Shaping a minibinder against a Mycoplasmatota phosphoesterase

The target is a phosphoesterase from Mycoplasmatota, or possibly one domain of it: MTTFIILSDNHGDLQVISDILSSEKYDIAIHLGDYLCESSFMKKHFDFYVAGNNDFDFNAKESYELEIEGLRISLQHGHLIGSYEQLEDVNFMFNYANKYKIDILMFGHTHTPLLFTNKSVTLINPGSTSLPRFGSKSGYVLLTLNEKMIVNLERKTLVRR

The starting design is a minibinder of 83 residues: QTRRIVVELDGDVFVVNATPYRSEDDPDLLMAELIAHYPESGDPDEPGDGFLEEEVPLEDQSEAAIEAAARAAAEKLKKALDQ

Co-folded model of the target and the binder:
């Protein structure tokens, strides 16, 4: 059983990252990009992080392909997948994940949350911890996997700071 | 607060939990958190396998606007499940 905490798009707000990570129990910490800070901070706090379109961290990866609990997990910021409109389209993102045989696709970039699951594909966009768009709430995601199954998928929201 | 709305689409039953709220950044901007579920059994009281969660703008605070948003979320979930 593996619990992930999934954050994205803090845009240089390091305190919100520290506050979130200290308030939750998890096995793996993931950041989906646009962190806008030193790589040393990211390496200290996250097991996996990807560079977003505003990160100039030449040593960071733009994606990860993982296999955990028997599920194929892809981590991408999203800016290399499609436009904002395409990333907000659950059917487009489902077809993308299915085309690349991804079981769980984690992405950000839009600053708006989107969670979807069915029997074959799970899509996770936690939105922004700091700069939500279009009236959405700041937040992050907790995901628990066990033996090829999603045990829990929950978005947590933040009150405005 | 949270409204539980049962939506039937072409014989499939969906349950949408809709929570209206005002945007923290713009109190005139009305929003809803929508969590749509597909109970595979067709019984709206049983757990479902598929779901969609999103936050969308509302036209107003009426029951009709909230129900329309809930139906739209169920339609998105159904389209993705049918693929």
């Amino acid at each position: 059983m593996t619990t992930f905490i999934i954050l994205s798009d803090n845009h240089g707000d390091l305190q919100v990252i520290s506050d979130i990570l200290s308030s939750e129990k998890y096995d793996i910490a993931i950041h989906l990009g646009d962190y806008l800070c030193e790589s040393s901070f990211m390496k200290k706090h996250f097991d996996f992080y990807v560079a977003g379109n505003n990160d100039f961290d030449f040593n960071a990866k733009e994606s990860y392909e993982l296999e955990i609990e028997g599920l194929r997990i892809s981590l991408q910021h999203g800016h290399l997948i499609g436009s904002y409109e395409q990333l907000e389209d659950v059917n487009f993102m489902f077809n993308y994940a299915n085309k690349y045989k991804i079981d769980i696709l984690m992405f950000g970039h839009t600053h708006t949350p989107l969670l979807f699951t069915n029997k074959s594909v799970t899509l996770i966009n936690p939105g922004s911890t700091s700069l939500p768009r279009f009236g959405s709430k700041s937040g992050y995601v907790l995901l628990t996997l066990n033996e090829k199954m999603i045990v829990n998928l929950e978005r947590k929201t933040l009150v405005r700071r | 607060q949270t409204r539980r709305i049962v939506v039937e689409l072409d014989g499939d039953v969906f349950v949408v939990n809709a929570t209206p709220y005002r945007s923290e950044d713009d109190p005139d901007l009305l929003m809803a958190e929508l969590i749509a579920h597909y109970p595979e059994s067709g019984d709206p009281d049983e757990p479902g396998d598929g779901f969609l969660e999103e936050e969308v703008p509302l036209e107003d605070q009426s029951e009709a606007a909230i129900e329309a948003a809930a139906r739209a979320a169920a339609e998105k979930l159904k389209k993705a499940l049918d693929q």

All structures and outcomes here are computed predictions, and none has been measured in an experiment.

Does the L52W replacement tend to improve or spoil binding to the target? It is predicted to spoil it badly. Leu52, on the binder's fourth strand, rests against the target's Phe116, and with tryptophan there the binder can no longer be placed reliably on the target. The large indole ring may not fit where leucine does, though there are no dependable new contacts to confirm this. The starting sequence remains the working design.

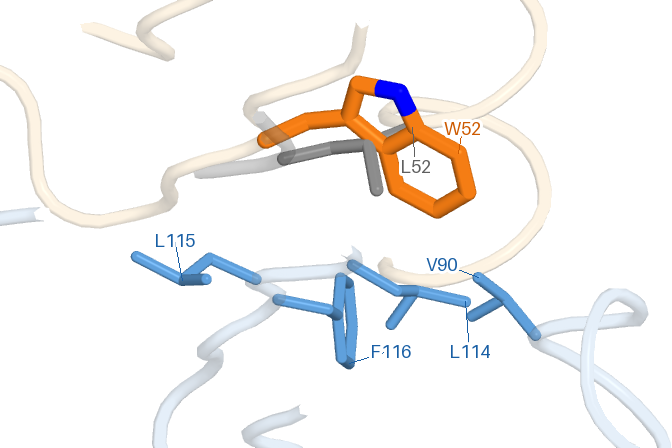
L52W is shown with the old side chain in gray, the new one in orange, and the target's Val90, Leu114, Leu115 and Phe116 in blue. The close-ups each come from a single predicted structure, whose polar contacts are dashed; the text counts only contacts that most of the models share.

If the binder carried E55A, would its binding get stronger? No, predicted binding stays about the same. Glu55, further along that strand, forms a salt bridge with the target's Arg155, hydrogen-bonds to the backbone of Lys137, and touches Pro113, Ser136 and Lys137. Alanine keeps only the contact with Ser136. These polar links may earn little more than it costs to pull their partners away from water. Glu55 stays.

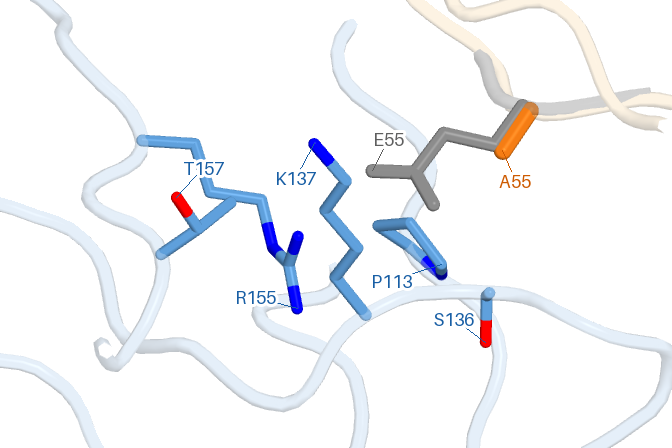
E55A is shown beside the target's Pro113, Ser136, Lys137 and Arg155.

Should we expect K79E to leave binding intact, or change it? The prediction leaves it intact. Lys79, in the binder's helix, lies against the target's Asn91. Glutamate keeps that contact and adds a hydrogen bond, while the backbone of the binder's Ala80 loses its own bond to Asn91. One bond may simply offset the other, and the replacement is not kept.

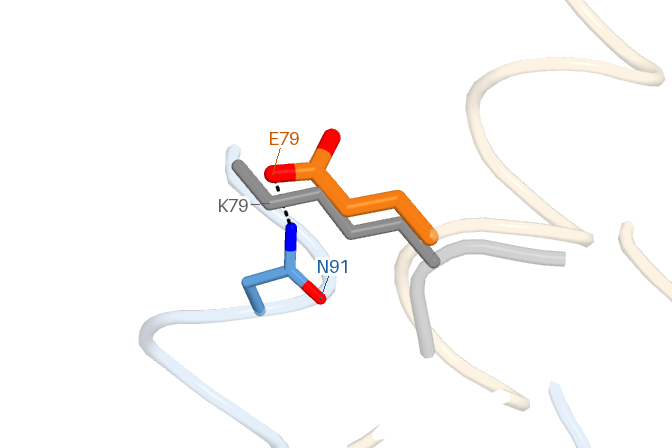
K79E is shown with the target's Asn91.

Which direction does affinity move with E53Q? Predicted affinity moves upward. Glu53, on the binder's fourth strand, shares a backbone hydrogen bond with the target's Leu115 and packs against it. Glutamine does the same, so the contacts do not explain the gain. One possibility is that a neutral amide is easier to shield from water beside a leucine than a charged carboxylate is. This mutant becomes the working design.

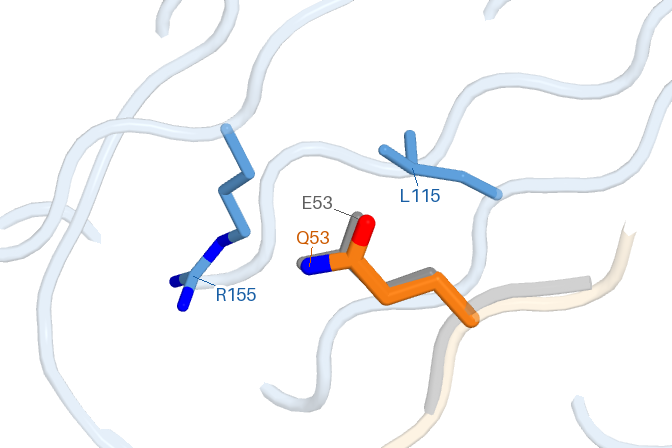
E53Q appears alongside the target's Leu115 and Arg155.

Should E24D be considered a gain-of-binding mutant? No, its modelled effect is neutral. Glu24, in a binder loop, touches the target's Arg160 and hydrogen-bonds to its backbone. The shorter aspartate still touches Arg160 but gives up the bond, which suggests that the bond contributes little. The working design keeps Glu24.

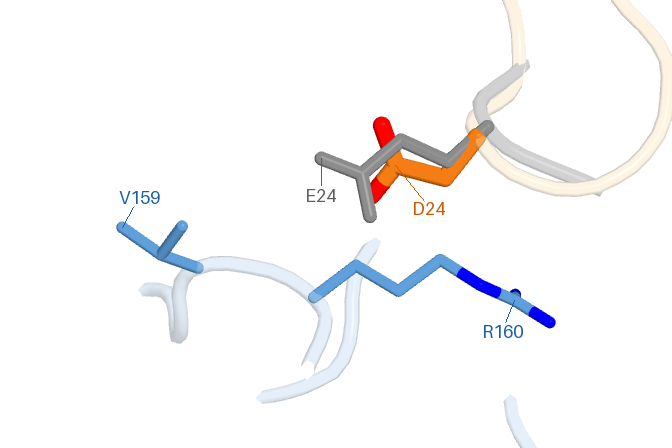
E24D is shown near the target's Val159 and Arg160.

Say we engineer L77Y into the binder: gain, loss, or no real change in binding? A gain is predicted. Leu77, in the binder's helix, leans on the target's Phe116. Tyrosine preserves that contact and adds a hydrogen bond to the backbone of the target's Thr117, although the binder's Leu81 loses touch with the target's Asn118. An aromatic ring tipped with a hydroxyl plausibly suits a spot where a phenylalanine lies next to accessible backbone. L77Y joins E53Q in the working design.

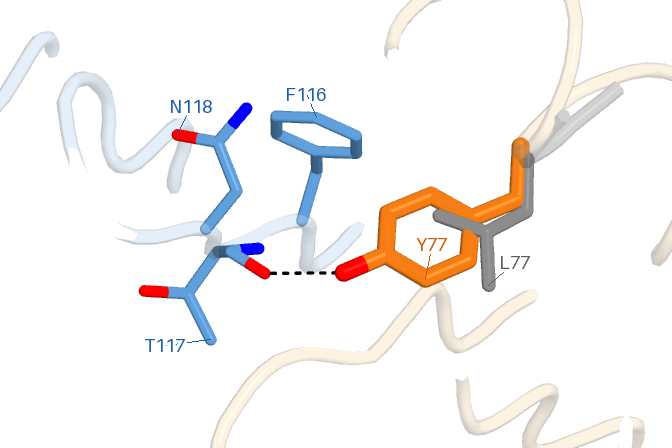
L77Y is shown with the target's Phe116, Thr117 and Asn118.

Does G50N tend to improve binding or spoil it? In the prediction it seems to do neither. Gly50, in the loop leading into the binder's fourth strand, only grazes the target's Thr117 and Asn118. Asparagine settles against Asn118, but this meeting of polar residues apparently adds little. Gly50 is retained.

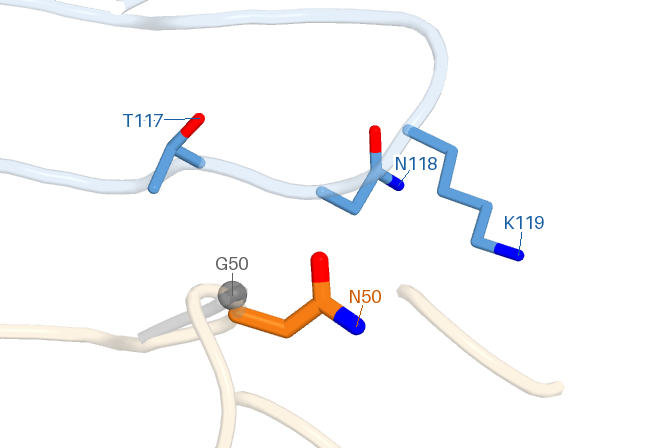
G50N appears next to the target's Thr117, Asn118 and Lys119.

Would the binder hold the target more strongly if it carried M31Y? No, binding is predicted to weaken greatly. Met31, on the binder's third strand, lies against Phe134 and Gly135 in a target loop. Tyrosine keeps both contacts and adds a hydrogen bond to the backbone of Phe134, while the binder's Tyr21 takes over from its Leu29 in touching the target's Gly135. These contacts do not readily explain so large a loss, though the reshuffling hints that the rigid ring crowds the loop. Met31 stays.

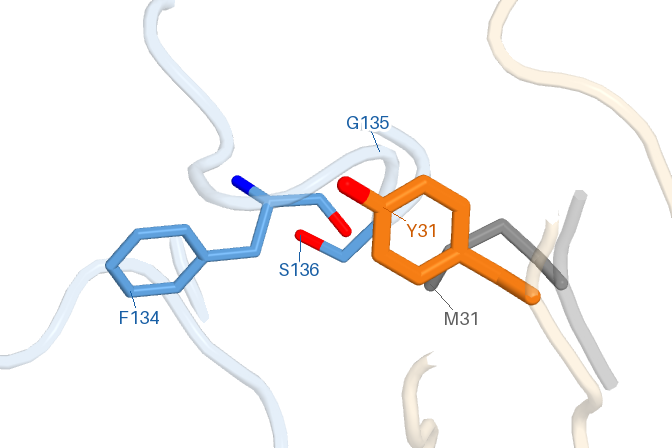
M31Y is shown with the target's Phe134, Gly135 and Ser136.

Is F51A likely to leave binding intact, or change it? It changes predicted binding very much for the worse. Phe51, on the binder's fourth strand, nestles against the target's Leu115, Thr117 and Leu153. Alanine retains the backbone hydrogen bond with Thr117 but loses all of that packing, and a restored contact between the binder's Leu81 and the target's Asn118 does not compensate. The ring appears to be a hydrophobic anchor, and the working design keeps it.

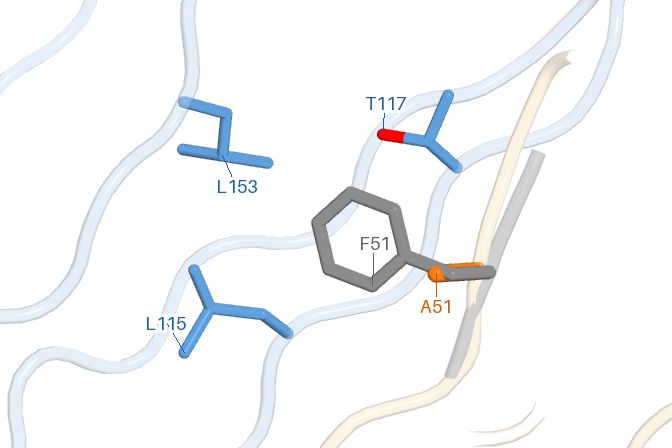
F51A is shown among the target's Leu115, Thr117 and Leu153.

Which way does affinity move with E24F? Computed affinity stays about where it is. In the current working design, the binder's Glu24 simply rests against the target's Arg160, and phenylalanine does likewise. Elsewhere, the binder's Ala80 comes into contact with the target's Phe94. Since both a shorter acid and an aromatic ring are tolerated, this loop position seems undemanding. The replacement is set aside.

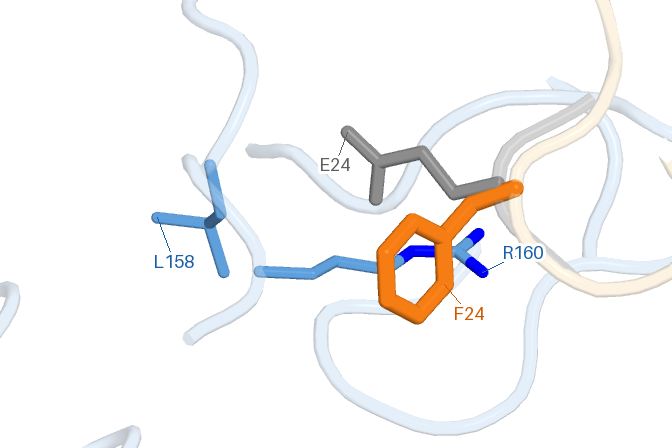
E24F appears beside the target's Leu158 and Arg160.

Does K76R count as a gain-of-binding mutant? No, it is predicted to be neutral. Lys76, in the binder's helix, scarcely reaches the target's Val90. The arginine residue makes a backbone hydrogen bond to the target's Asn91, and the binder's Glu54 picks up a contact with the target's Leu114. Neither pairs the arginine's charge, which may be why it offers no advantage. Lys76 remains.

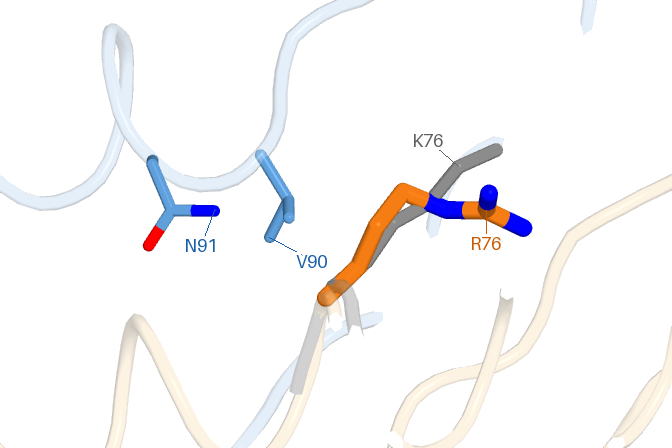
K76R is shown with the target's Val90 and Asn91.

Suppose we build in M31A: is there a gain, a loss, or no real change? No real change in binding is predicted. Unlike methionine, alanine misses the target's Phe134, though it still touches Gly135. The binder's Pro57 now meets that phenylalanine, and its Tyr21 meets the glycine, so other residues may be filling in. Read alongside M31Y, this suggests that position 31 copes with a small side chain far better than with a bulky ring. The working design keeps Met31.

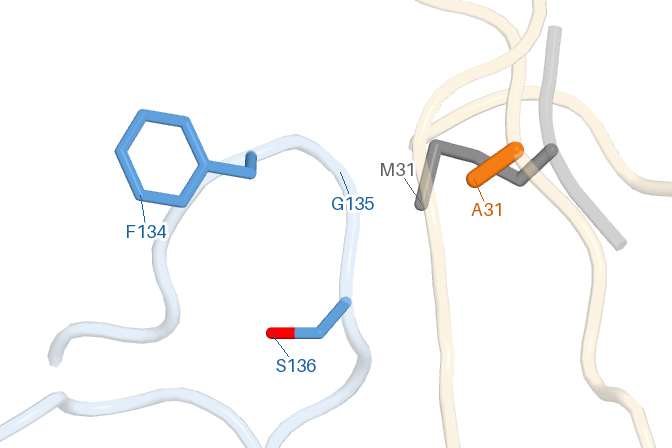
M31A is shown near the target's Phe134, Gly135 and Ser136.

Is the D25E replacement apt to improve binding or spoil it? It is predicted to do neither. Asp25, in a binder loop, forms a salt bridge with the target's Arg160, whereas the longer glutamate finds no lasting partner on the target. As with E55A, a salt bridge disappears at little apparent cost, perhaps because water serves these charges nearly as well. Asp25 is retained.

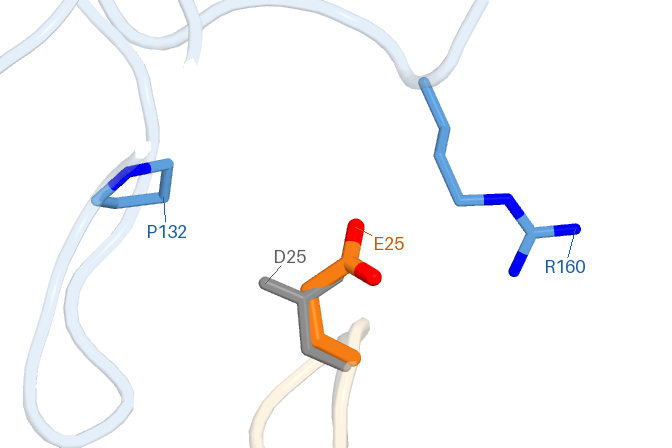
D25E appears with the target's Pro132 and Arg160.

If the binder carried F51I, would it bind more tightly? No, modelled binding weakens sharply instead. Isoleucine keeps the backbone hydrogen bond with the target's Thr117 and still touches Leu115, but lacks phenylalanine's packing against Thr117 and Leu153. The binder's Leu52 also loses a contact it has been making with the target's Val90. Being hydrophobic is apparently not enough here, and both replacements at this position point to a need for the ring's reach and shape. Phe51 stays.

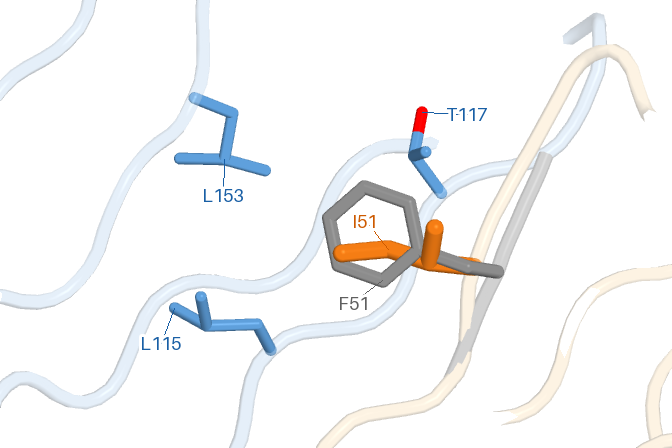
F51I is shown beside the target's Leu115, Thr117 and Leu153.

Should we expect A80V to leave binding as it is, or change it? It changes predicted binding for the better. Ala80, in the binder's helix, touches the target's Phe116, while valine reaches Val90, Asn91 and Phe94 as well. Its extra methyl groups probably fill space against this largely hydrophobic patch, enough to outweigh the loss of the hydrogen bond from the binder's Tyr77 to the backbone of the target's Thr117. The replacement is carried forward.

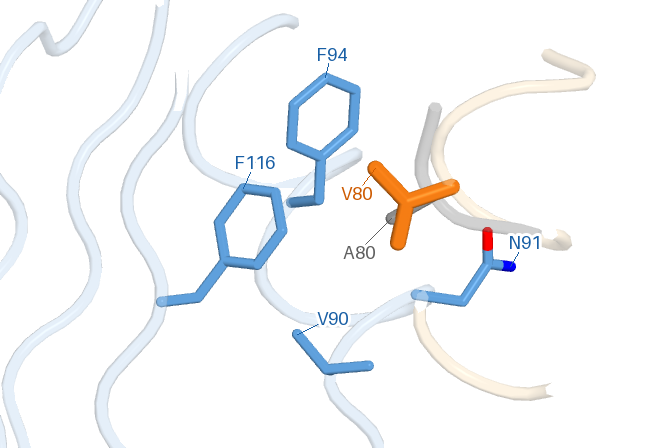
A80V is shown with the target's Val90, Asn91, Phe94 and Phe116.

The best design overall combines E53Q, L77Y and A80V. It is predicted to bind far better than the starting design, and its interface is modelled with confidence.

Its sequence is: QTRRIVVELDGDVFVVNATPYRSEDDPDLLMAELIAHYPESGDPDEPGDGFLQEEVPLEDQSEAAIEAAARAAAEKYKKVLDQ

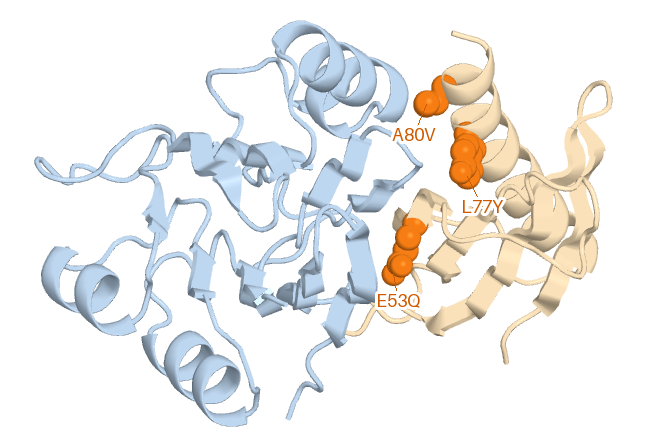
The whole final complex is shown with the target in pale blue, the binder in pale orange, and the side chains changed by E53Q, L77Y and A80V as orange spheres.

Against this target, the predictions favor a binder strand that pairs its backbone with the target's Leu115 and Thr117 and covers the nearby hydrophobic surface with closely fitting side chains. On that strand they favor phenylalanine at position 51, reaching the target's Leu153, leucine at 52 against the target's Val90 and Phe116, and neutral glutamine over glutamate at 53. In the binder's helix they favor tyrosine at 77 and a compact, branched valine at 80, both meeting the target's Phe116. Tyrosine's hydrogen bond is absent from the final model, so its ring may be the more lasting contribution.

The predictions are largely indifferent to the replacements tried at binder positions 24, 25, 50, 55, 76 and 79, even when a salt bridge is lost or a hydrogen bond gained, and position 31 accepts either methionine or alanine. What they advise against is trading the ring at 51 for a smaller aliphatic side chain, or introducing aromatic bulk as tryptophan at 52 or tyrosine at 31.